Biochemist: The site on this DUF6924 domain-containing protein mixes aromatic and aliphatic side chains with asparagines and a cluster of acids, many of them on loops. How does a minibinder cover the greasy parts without leaving the polar groups short of partners?

The target sequence is: MSHDSGDVSAHDPWVIRTFKDRPELWASLKQRISAPVGSYGFLANVKYVEDPKYYGLSDIDLVHALPADYPGGFVFAATGETSPDDEDIVTLHYFYPNSTNAADYDRPPSAVPADELQSVRHLPHVVQELENNLSIANIDMEDVHNGVPADGIYRGIDL

The 92-residue starting binder is: MTEYDGYSDEELLARFREVQEELKELVDELNANPGDPTKAELLKVALDALSIVIVKVRNLERGQIRPSRLPFIRRALADAVAAVRSIREELR

Predicted starting complex, target first:
Amino acid sequence: MSHDSGDVSAHDPWVIRTFKDRPELWASLKQRISAPVGSYGFLANVKYVEDPKYYGLSDIDLVHALPADYPGGFVFAATGETSPDDEDIVTLHYFYPNSTNAADYDRPPSAVPADELQSVRHLPHVVQELENNLSIANIDMEDVHNGVPADGIYRGIDL
Amino acid sequence: MTEYDGYSDEELLARFREVQEELKELVDELNANPGDPTKAELLKVALDALSIVIVKVRNLERGQIRPSRLPFIRRALADAVAAVRSIREELR
Repeated sequence: MSHDSGDVSAHDPWVIRTFKDRPELWASLKQRISAPVGSYGFLANVKYVEDPKYYGLSDIDLVHALPADYPGGFVFAATGETSPDDEDIVTLHYFYPNSTNAADYDRPPSAVPADELQSVRHLPHVVQELENNLSIANIDMEDVHNGVPADGIYRGIDL
Repeated sequence: MTEYDGYSDEELLARFREVQEELKELVDELNANPGDPTKAELLKVALDALSIVIVKVRNLERGQIRPSRLPFIRRALADAVAAVRSIREELR
């Protein structure tokens, strides 16, 4: 059986609504996250999730609430937060293991240690860059953290 | 294990910028024939490679690259060059 070296092996990560109310904000966020980015029209490959059980969950509690068969090692949370400059914020939660212990790679999201969770606040359009590049390991979280300015909001690269 | 193993950050950036321009040219060429299924598949390969290269250029421009990361960046460059060669060979 031939195996395409460029095949997509991961399911689409989720963008989870974690705020109650404000349906117009959620609709606007989905539109902005799904919009083509840059001169070449790159697209985020995500699934949008609305379930009241995720409302108000903190970073690690959200990860622990993901299903056991959740695809991949990162998820996006739409928290309803805005920056002091009135920018809507999405938060990346990255929980893929960085370990030499092979058993850590089989653990469900509910077993992720809080100290292994890496979270980054970013703009909605940046979902595309993070999803596309984390999904194929073109960037790692060190690359992302290095791009976070003093105000703590990752605004991505100009595509 | 690439021809770029001795490249500095500056040399990598310069070479990545060249490859970025080559990929942009290939994307433009492939987009000129939108109905051809073979070219549609090559366009996907070119866009995937281009998205990788755009990111590497910006990361190198920021100048926040630890030396331990350079072998992986050099390999990414080699892969992008190979993608350009492969697409050009298919278009001959």

Structural biologist: We can follow that through changes to the binder, judging each step against the best design so far. All the structures and outcomes here are computed predictions, with no experimental test behind them.

Biochemist: The first step combines L50Q and R66M. What do those residues touch, and what happens?

Structural biologist: L50, in helix 2, rests against target Y40, while R66, in a loop, forms a salt bridge with target E142. The calculation disfavors the pair and gives no reliable placement for the binder. Either the added polarity or the lost charge could be responsible.

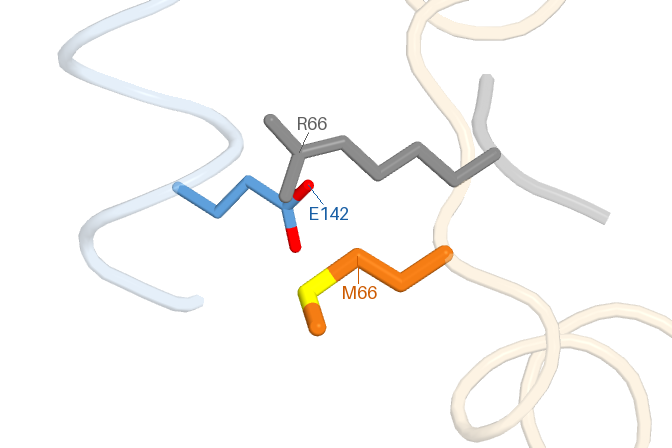
R66M is shown near target E142, with the old side chain gray, the new one orange and the target's residues blue. Only one of the repeated predictions is pictured each time, with dashes for its possible hydrogen bonds; only those that persist from model to model count as bonds in the text.

Biochemist: What about R62L with Q64Y?

Structural biologist: R62, in helix 2, hydrogen-bonds to the backbone of target G156, and the loop residue Q64 only grazes target N146. The calculation is indifferent, so neither change is kept. L62 has no lasting contact, Y64 lies against target D143 and N146, and binder R69 loses its salt bridge to D143. Gains and losses may cancel.

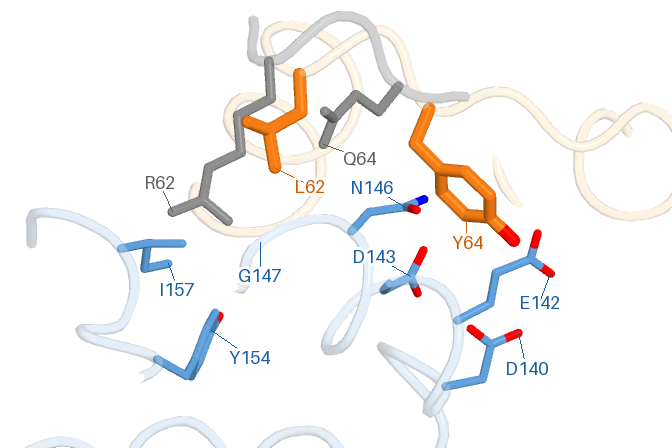
Q64Y and R62L are shown with target residues including D143, N146 and I157.

Biochemist: How does R69V fare?

Structural biologist: R69, in helix 3, pairs with target D140 and D143. Valine is disfavored, and the binder's position becomes uncertain. A short, neutral side chain cannot replace those salt bridges, which probably accounts for the loss.

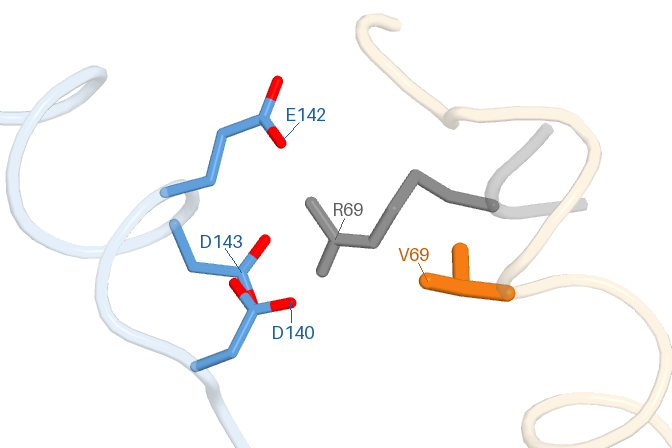
R69V is shown with target D140, E142 and D143.

Biochemist: And R66Q?

Structural biologist: This replaces the arginine that lies against target E142 and pairs with its charge. The calculation disfavors it, leaving no dependable complex to inspect. Glutamine can still donate hydrogen bonds, so polarity alone seems insufficient here.

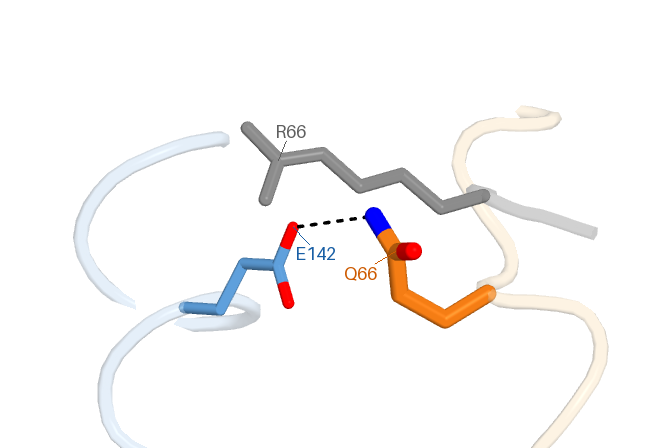
R66Q is shown beside target E142.

Biochemist: What does L50G do?

Structural biologist: It removes the side chain that leans on target Y40. The change is strongly disfavored, and no clear binding arrangement emerges. Glycine offers the ring little surface and also tends to destabilize helices, so both packing and the shape of helix 2 may suffer.

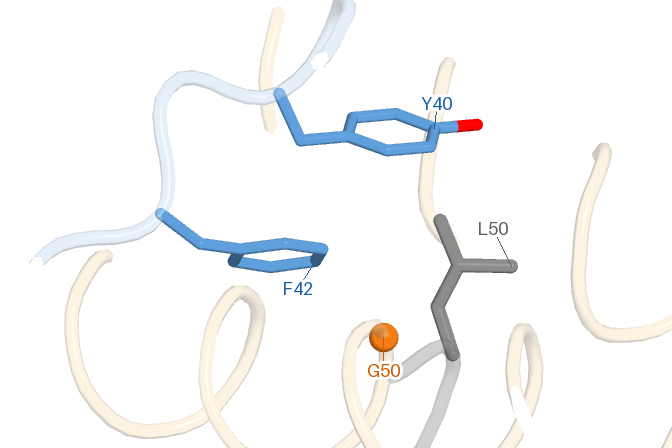
L50G is shown with target Y40 and F42.

Biochemist: What happens a turn away, with L47F?

Structural biologist: L47 also touches target Y40 from helix 2. Phenylalanine is disfavored by the calculation, and its contacts cannot be assigned with confidence. Since it is still hydrophobic, I suspect the larger, rigid ring fits this space less well than leucine.

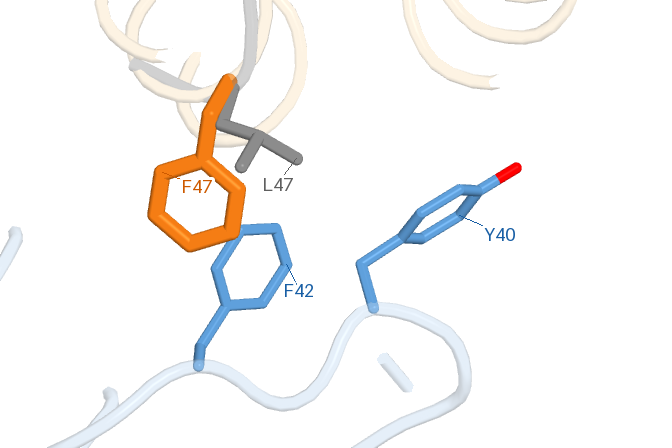
L47F is overlaid on the earlier design's pose, with target Y40 and F42.

Biochemist: And L47H together with S51R?

Structural biologist: L47 meets target Y40, and S51, on the next turn, meets target F42. This combination is disfavored, with no trustworthy docking geometry. Histidine puts a polar ring on a greasy patch and arginine may crowd the space serine occupies, but their effects cannot be separated.

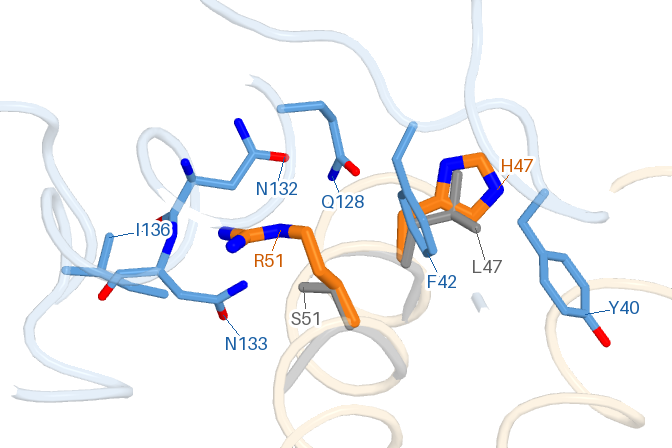
S51R and L47H are overlaid on the earlier design's pose, with target residues including Y40, F42 and N132.

Biochemist: What comes of R69F?

Structural biologist: The arginine being replaced bridges to target D140 and D143. The calculation disfavors phenylalanine and does not settle on a complex. Taken with valine, this suggests that hydrophobic side chains, small or large, are poor substitutes for a cation beside these acids.

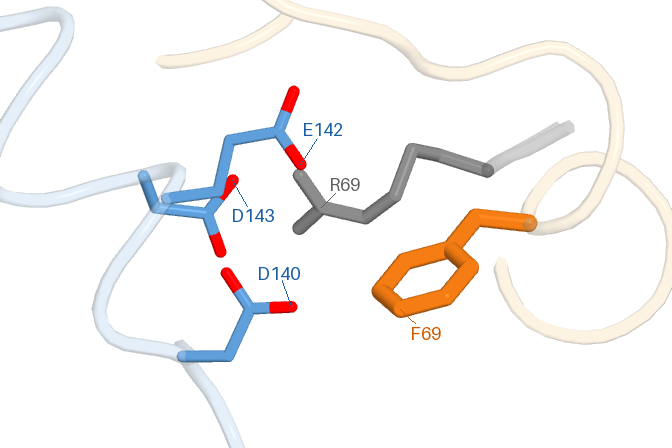
R69F is shown with target D140, E142 and D143.

Biochemist: How about R66T?

Structural biologist: Here the loop gives up its ion pair with target E142. Threonine is disfavored, and where the binder sits is unclear. Its short, uncharged side chain probably cannot engage the carboxylate as arginine does.

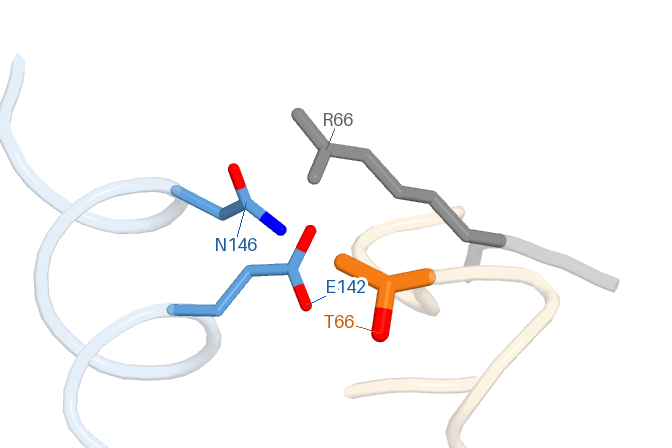
R66T is overlaid on the earlier design's pose, with target E142 and N146.

Biochemist: What is the effect of R62V?

Structural biologist: R62 donates a hydrogen bond to the target backbone at G156. Valine is neither favored nor disfavored, so arginine stays. V62 makes no persistent contact with the target, much like the earlier leucine, which suggests that this hydrogen bond contributes little.

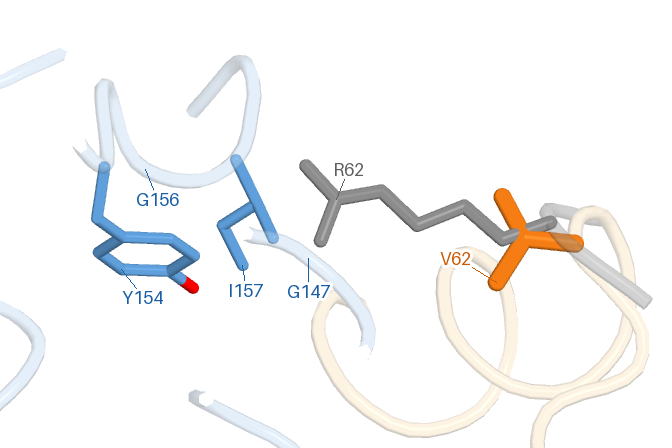
R62V is shown with target G147, Y154, G156 and I157.

Biochemist: And R66L?

Structural biologist: R66 offers target E142 both packing and charge. The calculation disfavors leucine, and the starting binder remains the best design so far. There is no reliable structure to read, but methionine, glutamine, threonine and leucine all lack the positive charge, making that a likely common cause.

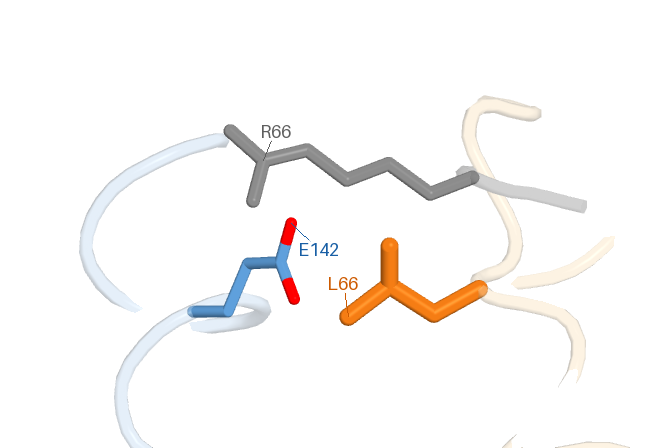
R66L is shown beside target E142.

Biochemist: What happens with N31R and K56Q?

Structural biologist: N31, in helix 1, has no stable contact with the target. K56, in helix 2, hydrogen-bonds to both the backbone and side chain of target N138. The pair is strongly favored by the calculation, and both changes are carried forward.

R31 reaches the backbone of target Y40 with a hydrogen bond, while Q56 keeps the bonds to N138 and also packs against it. Elsewhere, binder R66 gains a salt bridge to target D143, and binder R69 trades its salt bridge with target D140 for hydrogen bonds to the backbone of target A137 and N138. Arginine's reach may help, as may the match between glutamine and asparagine amides, but neither change can be credited alone.

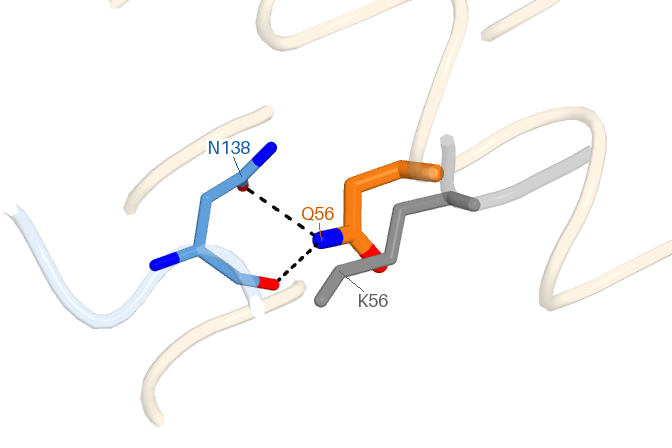
K56Q is shown beside target N138.

Biochemist: On that background, what does I54V do?

Structural biologist: I54, in helix 2, touches target F42 and L159. The calculation favors valine, and it joins the best design so far. V54 keeps only the F42 contact in this model, but binder L47 and L50 now reach F42 too, and binder D48 hydrogen-bonds to target N45. Binder V27 loses touch with target Y40. Trimming a methyl group may let helix 2 settle more snugly against F42.

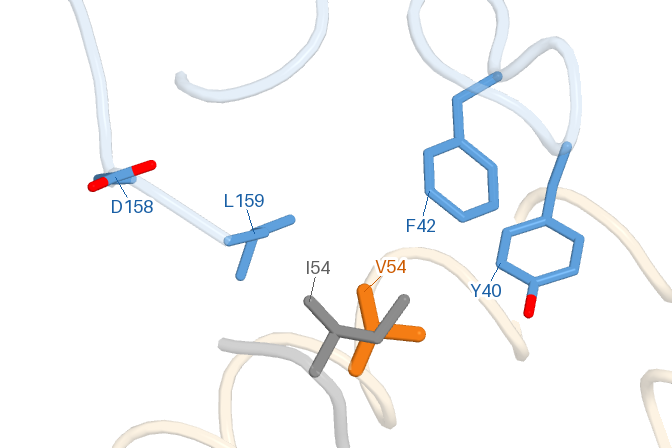
I54V is shown with target Y40, F42, D158 and L159.

Biochemist: What about R66A with R69S?

Structural biologist: By now R66 forms salt bridges with target D140, E142 and D143. R69 bonds to the backbone of target A137 and N138 and lies along I139 and D140. Replacing both is heavily disfavored, and the binder cannot be placed with any certainty. The small, neutral replacements presumably leave the acidic cluster without a partner, though the cost cannot be divided between them.

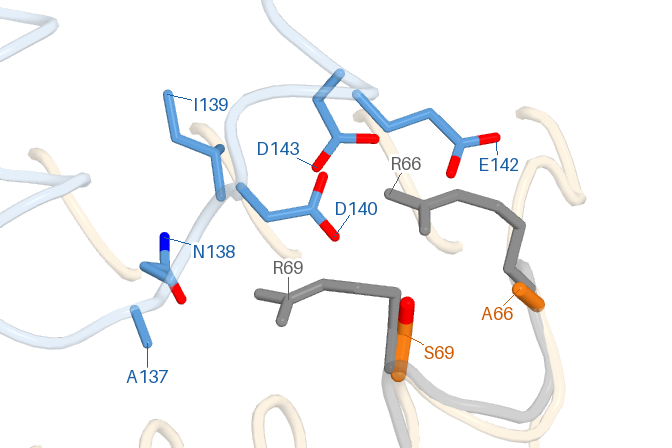
R69S and R66A are overlaid on the earlier design's pose, with target A137, N138, I139, D140, E142 and D143.

Biochemist: How does R69K compare?

Structural biologist: R69 has those same backbone bonds to target A137 and N138, plus its packing on I139 and D140. Lysine is disfavored. It retains only the packing against D140, and binder I52 loses contact with target N132. Charge alone is apparently not enough: arginine's broad guanidinium group can address neighboring backbone carbonyls in a way that lysine's amine may not.

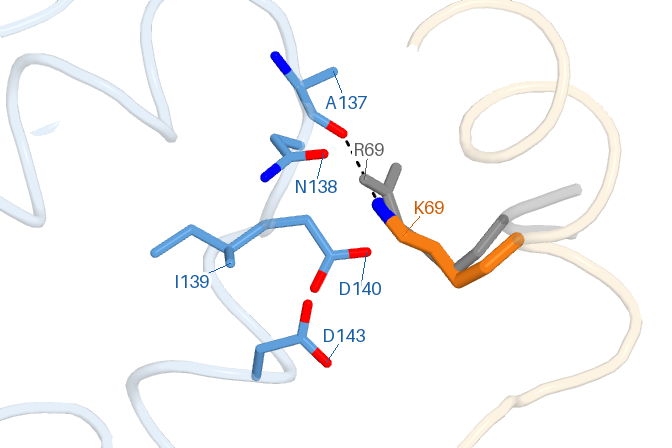
R69K is shown with target A137, N138, I139, D140 and D143.

Biochemist: And R66N?

Structural biologist: R66 is paired with target D140, E142 and D143. The calculation disfavors asparagine by a wide margin. N66 manages a hydrogen bond to E142, but the salt bridges are gone. Farther off, binder L47 loses target F42, and target L159 touches binder V54 instead of R58. As with the other neutral replacements, the likely lesson is that this position needs a long, positive side chain.

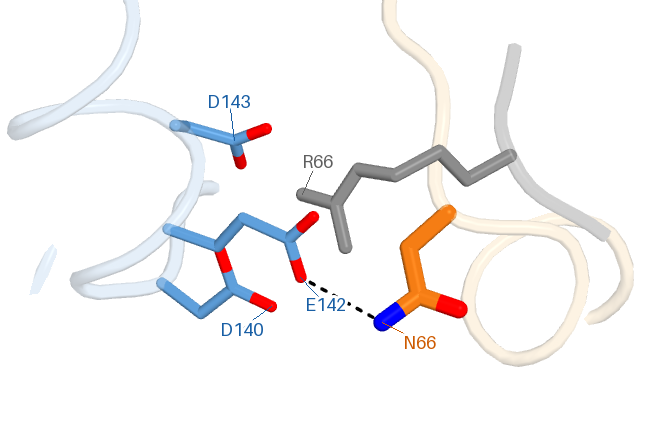
R66N is shown with target D140, E142 and D143.

Biochemist: What follows from D48E and R88L?

Structural biologist: D48, in helix 2, hydrogen-bonds to target N45, whereas R88, in helix 3, has no regular partner on the target. Together the changes are disfavored. Neither new residue holds a target contact. Binder S51 and I52 lose target N132, although binder V27 and V54 regain target Y40 and L159, respectively. Glutamate may be too long for the N45 bond, but an effect of L88 on the binder itself cannot be excluded.

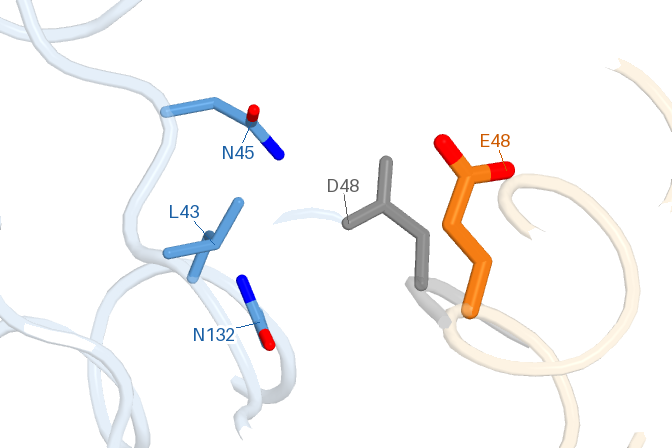
D48E is shown with target L43, N45 and N132.

Biochemist: What does K24P do?

Structural biologist: K24, in helix 1, lies against target Y40 and hydrogen-bonds to it. Proline is favored by the calculation and is kept. P24 still touches Y40 but lacks the hydrogen bond, and binder I52 loses contact with target N132. These contacts do not explain the gain. Proline's ring can pack well on tyrosine, but it also tends to disrupt helices, so I would not generalize from it.

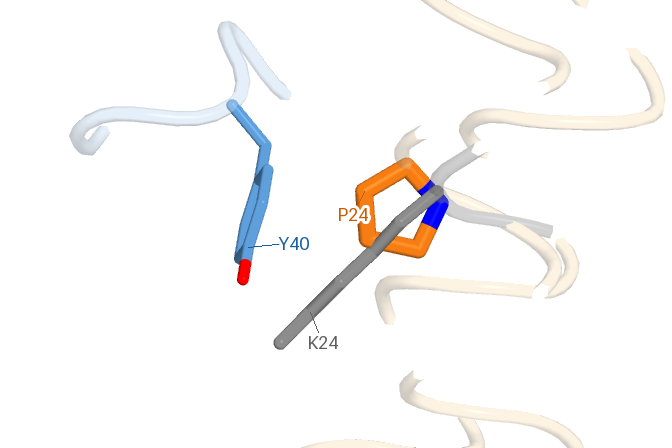
K24P is shown beside target Y40.

Biochemist: Which design is best overall?

Structural biologist: The one carrying K24P, N31R, I54V and K56Q. The calculation strongly favors it over the start, and its interface is predicted with confidence.

Its sequence is: MTEYDGYSDEELLARFREVQEELPELVDELRANPGDPTKAELLKVALDALSIVVVQVRNLERGQIRPSRLPFIRRALADAVAAVRSIREELR

In its model, binder V54 touches target L159 as well as F42, and binder R69 has salt bridges to target D140 and D143, so some contacts come and go between predictions.

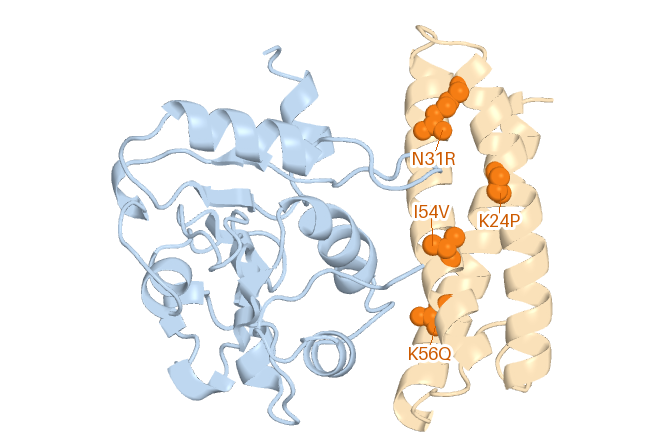
The whole final complex is shown with the target pale blue, the binder pale orange and the side chains that differ from the start as orange spheres.

Biochemist: So what does this target want from a binder?

Structural biologist: The predictions favor closely fitted aliphatic side chains against target Y40 and F42: leucines at binder positions 47 and 50, and valine over isoleucine at 54. Around that patch, they favor proline at 24 in this particular design, and the combination of R31, reaching the backbone of target Y40, with Q56, bonding to target N138. The preferred design also retains the small S51 beside target F42 and D48 opposite target N45, though the evidence for each comes from paired changes.

At target D140, E142 and D143, the predictions favor arginines at binder positions 66 and 69. The first seems to supply charge and reach, and the second adds backbone hydrogen bonds that lysine does not reproduce. Position 62 appears tolerant. What the predictions advise against is neutralizing either of those arginines, using lysine at 69, placing a ring at 47, or stripping away the hydrophobic side chain at 50.